# A nanobody against the loops of a receptor L-domain

A binding site made of loops poses a mixed chemical problem. Exposed hydrophobic side chains need covering, while the acids, amides and serines between them need polar partners to replace the water they lose. The site studied here belonged to a receptor L-domain-containing protein from Emiliania huxleyi, and the binder was a nanobody of 118 residues. All structures and binding outcomes were predicted by computer rather than measured.

Target sequence: MQVRGNTNLASLAMPNLSDLYGYIDVHNNAKLASLTMNNLFLVDGGIISVLDNPNLASLTMPSLGGGSWWNIIVDPKPATCNVGLYTC

Starting nanobody: EVQLVESGGGLVQPGGSLRLSCTASGMVSNIQAMGWYRQAPGNQRELAATIRVGKPIRYADSVKGRFTISRDKNTVYLQMNSLKPEDTAVYYCHLLQRISPDYPRHYWGQGTQVTVSS

The predicted pose of the binder on its target:
Amino acid sequence: MQVRGNTNLASLAMPNLSDLYGYIDVHNNAKLASLTMNNLFLVDGGIISVLDNPNLASLTMPSLGGGSWWNIIVDPKPATCNVGLYTC
Amino acid sequence: EVQLVESGGGLVQPGGSLRLSCTASGMVSNIQAMGWYRQAPGNQRELAATIRVGKPIRYADSVKGRFTISRDKNTVYLQMNSLKPEDTAVYYCHLLQRISPDYPRHYWGQGTQVTVSS
Repeated sequence: MQVRGNTNLASLAMPNLSDLYGYIDVHNNAKLASLTMNNLFLVDGGIISVLDNPNLASLTMPSLGGGSWWNIIVDPKPATCNVGLYTC
Repeated sequence: EVQLVESGGGLVQPGGSLRLSCTASGMVSNIQAMGWYRQAPGNQRELAATIRVGKPIRYADSVKGRFTISRDKNTVYLQMNSLKPEDTAVYYCHLLQRISPDYPRHYWGQGTQVTVSS
């Protein structure tokens, strides 16, 4: 899933996503302030990439448990970054 | 608050078997997942196997067919067969409790060492 170059997107939530068997790419969204995935637990064989969102204030994935062969990359880091047991 | 106590680790030769167990105590309501993670020296902690409420059992690709996870109420087991040197790690019991949608809590055991060497 890619969410790139949105000039007016202010928030993004995926409350029902629990299993990711690929990648999430949230890149270069100028107004994006909040990104939430409260039920995401499994990330398997993929990358969560949250890059170059200059106004991002909050990233939350509080249930994140990881998986096999996965990574999370967040830059710049928002002031609120709750990714379960993993480091933003 | 939940406490996890693991047992069953040890030293075993390649091809051998071990069975890990972990019992949760305390406020054990609303368990959404129980499972096992492992951490080898110099590596990040990674998922080995997990049982989630309402989801298929998930195994890491590296252990499929050799490890079997099971759960009986507040106790989770990991049967580890055909062990290889690359399975050498500290194995941590994990529990995810979700009292409300906005309030998930992760709990970990102290870890039990599994060493596979000839």

Numbering is sequential along each chain and follows no antibody scheme. At the start, the binder's T50, R52, H94 and L96 surrounded target F41. CDR2 reached target S18, D19, L42 and D44, CDR3 lay along target N38, N39, P62 and S63, and the framework met target G65, G67 and L85. Each candidate carried two binder mutations and was compared with the parent, the best design up to that point.

## CDR3 and the surroundings of F41

The first candidate, Q32N+R98K, was predicted to help binding. Position 32, in CDR1, made no lasting contact as either amide. In CDR3, R98 had hydrogen-bonded to target N39, S63 and the backbone of N38, whereas K98 kept only the bond to N39, so the contacts did not explain the gain. This candidate became the parent.

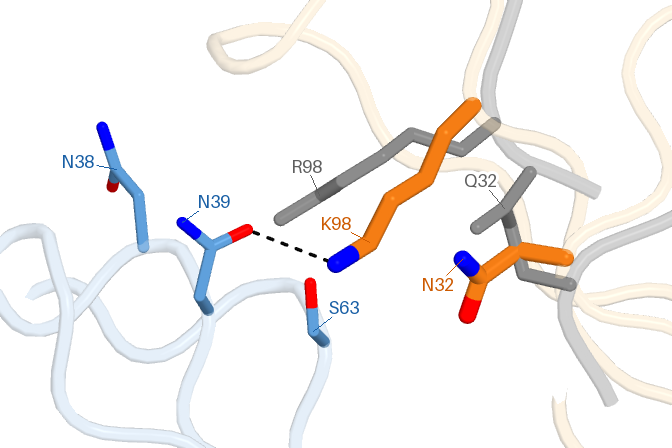
R98K and Q32N with target N38, N39 and S63; old side chains are gray, new ones orange and target residues blue. Only one of the repeated predictions is pictured each time, with dashes for its possible hydrogen bonds; some don't hold up in repeat predictions, and the text doesn't count them.

In complex with the target, R52A+L96I was predicted to lower affinity sharply. R52 had formed a salt bridge with target D19 and, like L96, rested against target F41. The candidate could not be placed reliably. Alanine cannot pair with an acid and isoleucine branches closer to the backbone than leucine, so either could have been responsible.

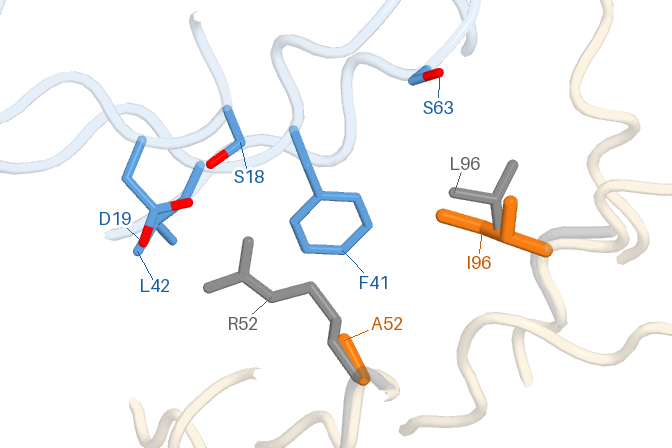
R52A and L96I laid onto the parent's pose, with target S18, D19, F41, L42 and S63.

K55R+L96T made predicted binding much weaker. Binder K55 had hydrogen-bonded to target S18, but the new binding mode was too uncertain to read. Arginine preserved the charge, while threonine put a short, polar group beside target F41, which made L96T the likelier, though unproven, cause.

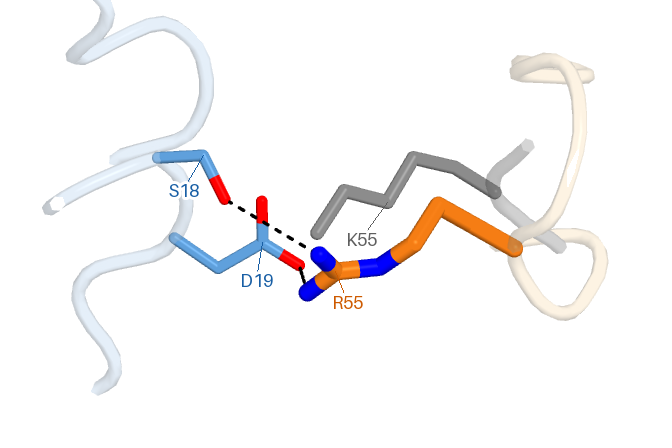
K55R beside target S18 and D19.

P101L+P104T left predicted binding about the same. Position 101 only grazed the target, at N38 as proline and at N38 and N39 as leucine. T104 kept the proline's contact with target P62 but not with S63. Neither CDR3 proline appeared essential, and the parent was retained.

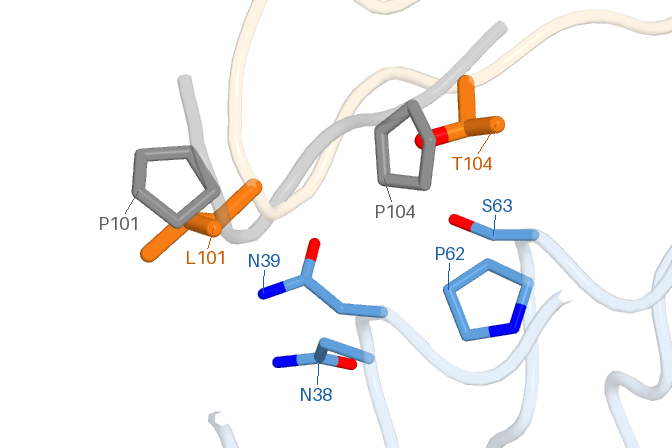
P104T and P101L with target N38, N39, P62 and S63.

For the complex, P104T+H106M was a strongly affinity-reducing change in the prediction, and no dependable pose emerged. Binder H106 had hydrogen-bonded to the backbone of target P62 and lain against S63 and G84. Since P104T had just been tolerated, suspicion fell on methionine, which cannot donate that bond.

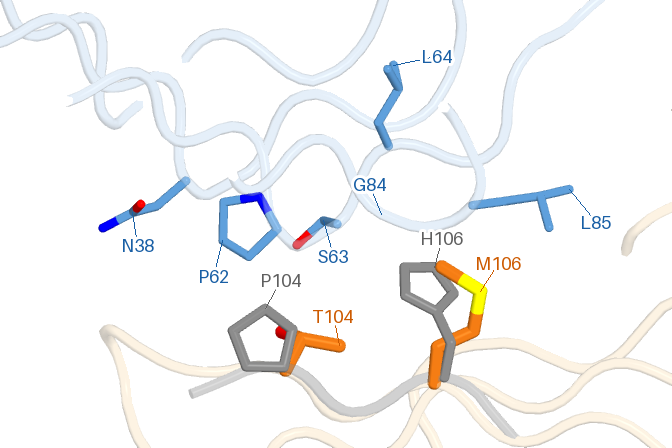
H106M and P104T laid onto the parent's pose, with target N38, P62, S63, G84 and L85.

## CDR2 and the glycine-rich loop

K55F+R58W made predicted binding much stronger. F55 traded the hydrogen bond to target S18 for packing against S18 and D19. R58 had touched target L42 and formed a salt bridge with D44; W58 covered L42, D44, G67 and S68 and hydrogen-bonded to D44. Binder D61 gained hydrogen bonds to target S68 and W69, and binder L47 reached target F41. An indole plausibly suited this patch because it can lie over a glycine-rich backbone while donating a hydrogen bond, although F55 may have shared the credit. Both mutations entered the parent.

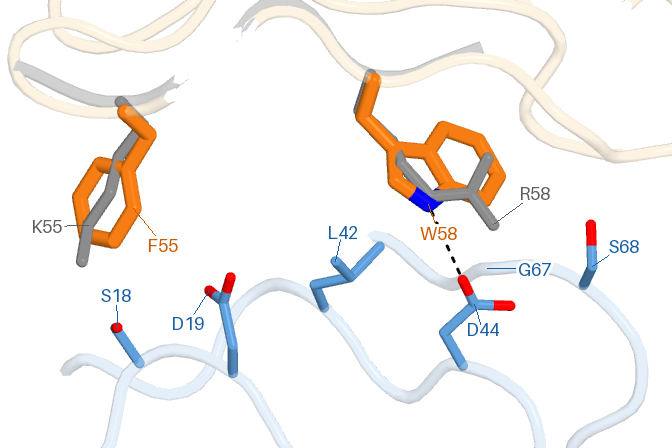
R58W and K55F with target S18, D19, L42, D44, G67 and S68.

F55Y+L96F was predicted to hurt binding badly. Y55 hydrogen-bonded to target S18 but left D19. F96 touched target F41 and S63, and binder H94 also met F41, yet binder L47 and T50 lost that ring and P104 lost target S63. The rigid bulk at 96 may have displaced its neighbours.

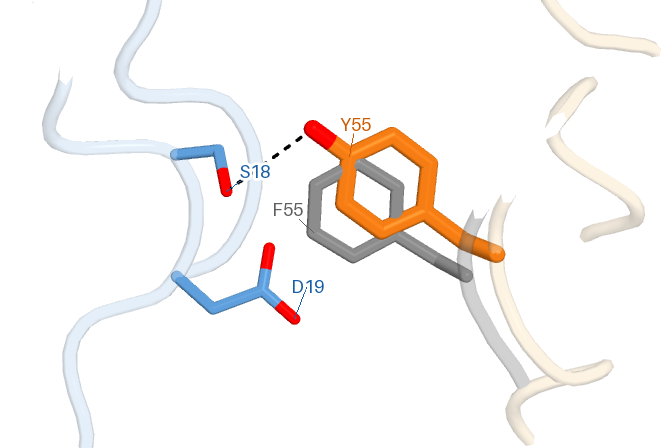
F55Y beside target S18 and D19.

I57P+L96M was computed to enhance affinity. M96 kept the leucine's contact with target F41 and extended to S63. Binder H94 gained target L85, while binder L47 left F41. Flexible, unbranched methionine may have fitted this space better, but P57, which made no lasting contact, could also have helped by stiffening CDR2. This candidate became the parent.

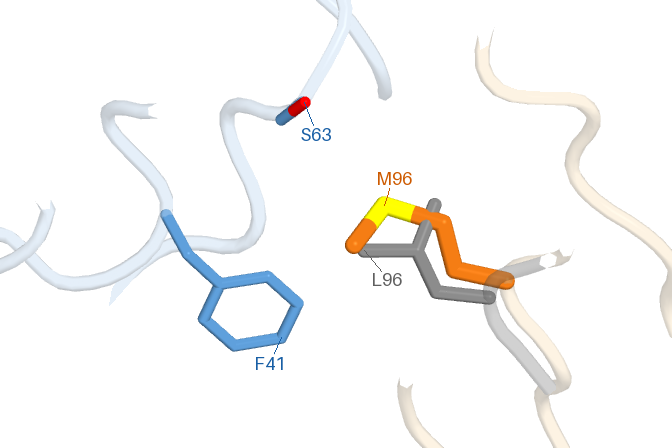
L96M with target F41 and S63.

T50E+W58L made predicted binding far weaker and left the pose uncertain. It placed a charge where binder T50 had touched target F41, and removed the indole that had spanned target L42, D44 and G67. Burying an acid and losing the bond to D44 were both plausible costs.

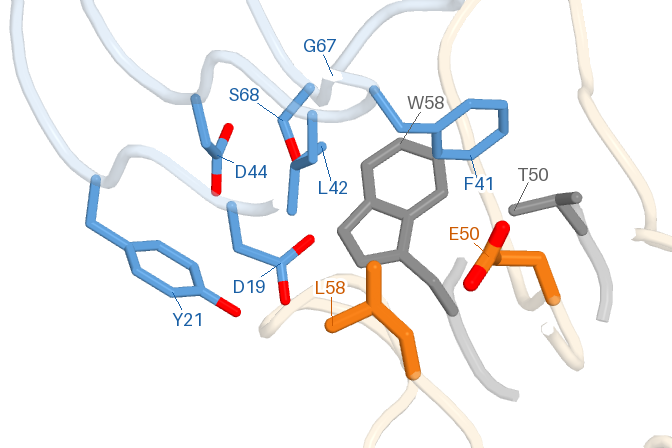
W58L and T50E with target D19, F41, L42, D44 and G67.

T50W+P104S also hurt predicted binding severely. W50 touched target G65 as well as F41, and S104 kept target P62 while hydrogen-bonding to S63. Binder K98 and P101 gained hydrogen bonds to target N38, but D102 lost its own, and H106 slipped off target S63. The large indole may have pushed the interface out of register.

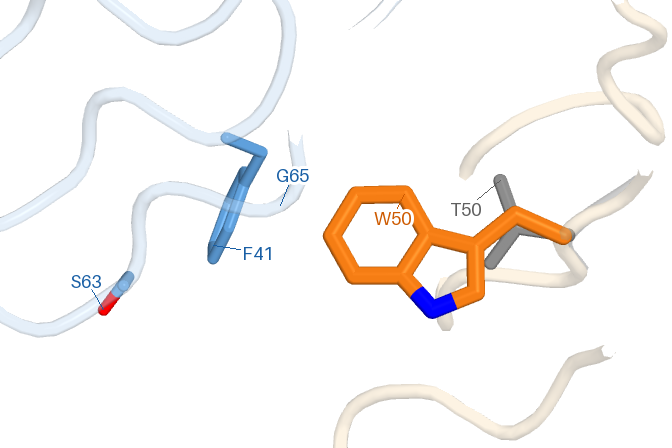
T50W with target F41, S63 and G65.

## The acidic residues D19 and D44

In the model, R52T+D102E was a strongly affinity-reducing change, with no trustworthy pose. Threonine could not replace the salt bridge from binder R52 to target D19. Glutamate kept the charge at 102 but lengthened a side chain that had hydrogen-bonded to target N38, so it too may have cost something.

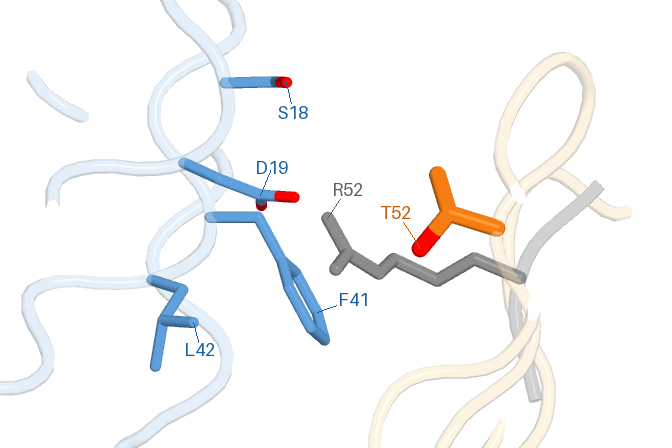
R52T with target S18, D19, F41 and L42.

P57T+W58R made predicted binding much weaker. Position 57 still stayed clear of the target. R58 touched target L42 and restored the salt bridge with D44, but left G67, and binder D61 lost its bonds to target S68 and W69. This largely reversed the contacts gained with W58, suggesting that covering the loop mattered more than pairing charges.

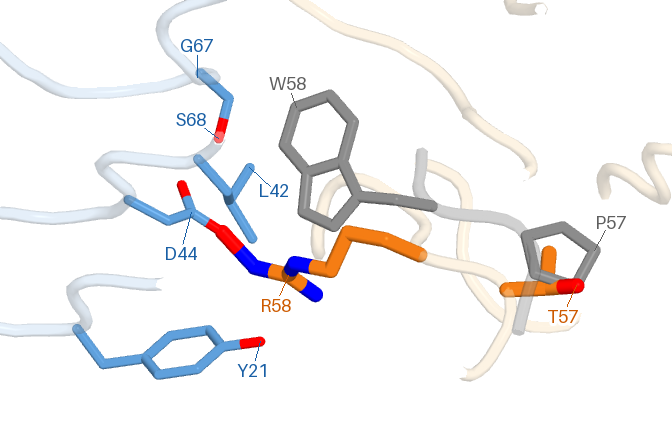
W58R and P57T with target L42, D44, G67 and S68.

R52K+K98L was predicted to hurt binding greatly, and the complex could not be modelled with confidence. Lysine kept the charge at 52 but lacked the flat guanidinium that may let arginine serve both target D19 and F41. Leucine could not make the parent K98's hydrogen bonds to target N39 and S63, leaving the blame unresolved.

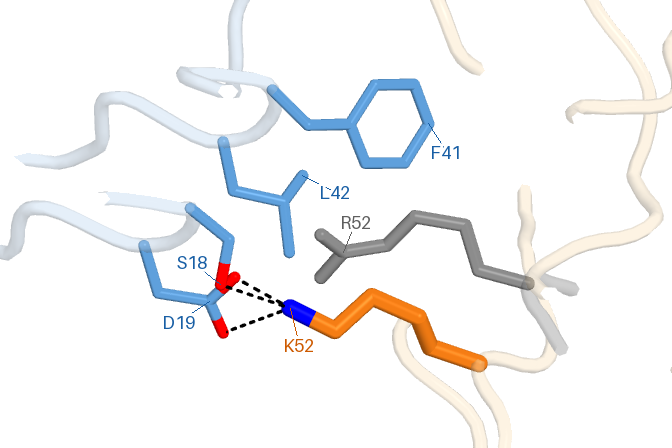
R52K with target S18, D19, F41 and L42.

R52W+W58M was likewise computed to reduce affinity steeply, without a credible pose. Tryptophan might have covered target F41 but offered no charge for D19, and methionine had no donor for target D44. The candidate thus gave up CDR2's polar links to both acids.

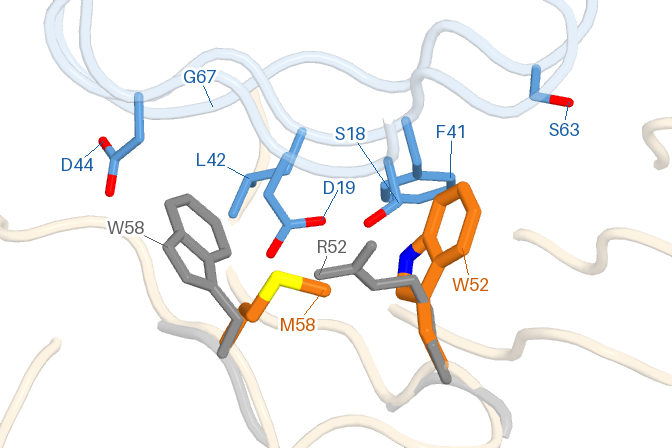
R52W and W58M laid onto the parent's pose, with target D19, F41, L42, D44 and G67.

R52I+D102G made predicted binding far weaker, again with no reliable placement. Isoleucine removed the salt bridge to target D19, and glycine removed the side chain that had bonded to target N38. The repeated losses on replacing R52 implicated the arginine, although it was never mutated alone.

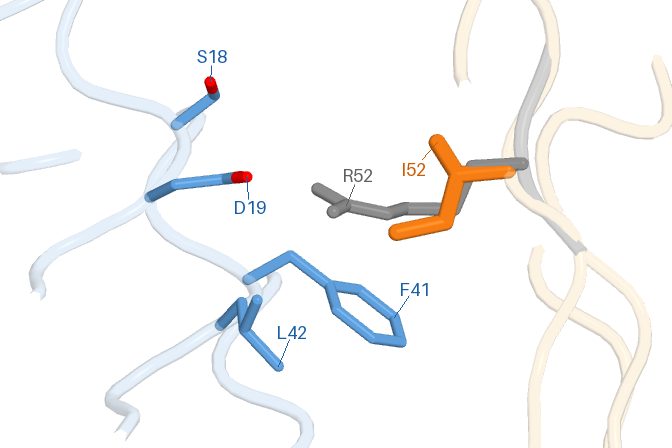
R52I laid onto the parent's pose, with target S18, D19, F41 and L42.

## The surface around F41 and S63

T50M+F55I was predicted to hurt binding, though less drastically. M50 reached target L42 as well as F41, and binder H94 met F41, but binder R52 lost that ring and K98 lost its bond to target S63. F55 had only brushed target S18 and D19 in this parent, and I55 made no lasting contact. As with tryptophan, a larger residue at 50 may have disturbed its neighbours.

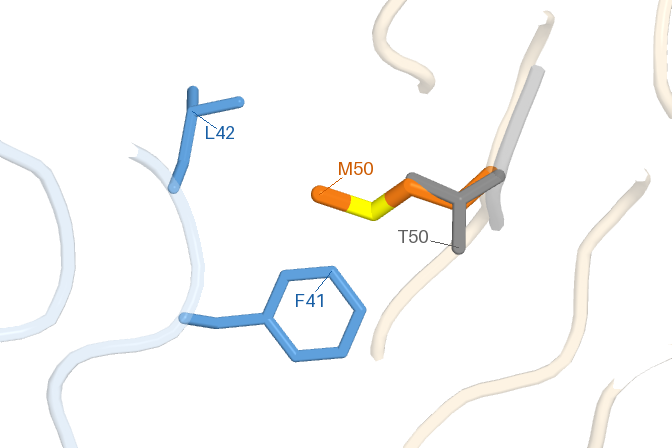
T50M with target F41 and L42.

F55S+W58L was a strongly affinity-reducing change in the prediction. S55 did not engage the target, and L58 only skimmed target F41, L42, G66 and G67, with no bond to D44. Binder D61 again lost target S68 and W69, and H106 lost target S63. Hydrophobicity alone apparently could not replace the indole.

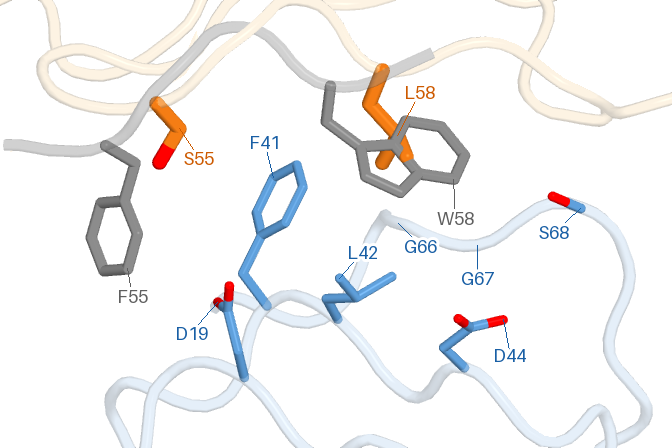
W58L and F55S with target D19, F41, L42, D44, G66 and G67.

M96Y+K98R made predicted binding much weaker. Y96 hydrogen-bonded to target S63 but abandoned F41, R98 bonded to target N39 but not S63, and binder H94 lost target L85. Together with the phenylalanine result, this suggested that an aromatic ring fitted poorly at 96, though the return to arginine may have contributed.

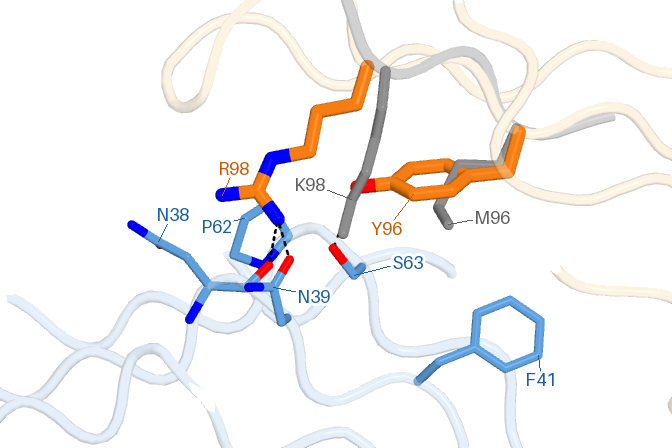
M96Y and K98R with target N38, N39, F41, P62 and S63.

## What the site asks of a binder

The best design carried Q32N+K55F+I57P+R58W+L96M+R98K. It was predicted to bind far better than the starting nanobody, with a confidently modelled interface.

Final nanobody: EVQLVESGGGLVQPGGSLRLSCTASGMVSNINAMGWYRQAPGNQRELAATIRVGFPPWYADSVKGRFTISRDKNTVYLQMNSLKPEDTAVYYCHLMQKISPDYPRHYWGQGTQVTVSS

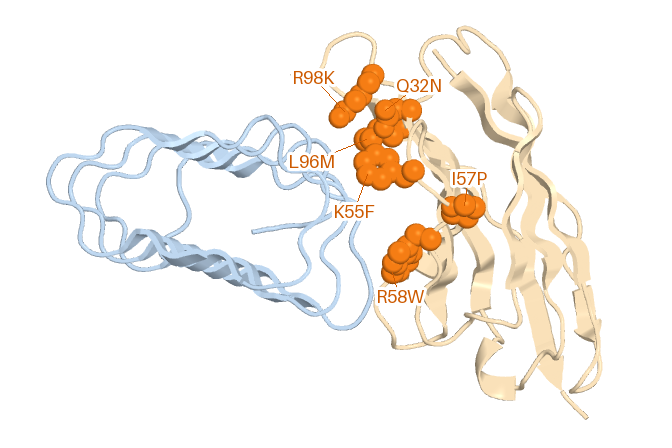
The final complex, with the target pale blue, the binder pale orange and side chains that differ from the start as orange spheres.

Because mutations came in pairs, the preferences at single positions remain inferences. Around target F41, the predictions favored a close-fitting collar of binder A33, a small T50, a flexible M96 and R52, which also paired with target D19. They favored tryptophan at 58 to cover target L42 and G67 and bond to D44, with binder D61 holding target S68 and W69.

Along CDR3, they favored polar partners: K98 for target N39 and S63, D102 for N38 and H106 for the backbone of P62. Binder Y37 bonded to the backbone of target G65 and joined H94, H106 and W108 around target L85. Binder positions 101 and 104 tolerated some change, while N32, F55 and P57 were carried along with little or no direct contact in the final design.

The predictions argued against replacing binder R52, W58 or H106, against bulk or charge at 50, and against aromatic or β-branched side chains at 96. A new contact was of little use when established ones were lost alongside it.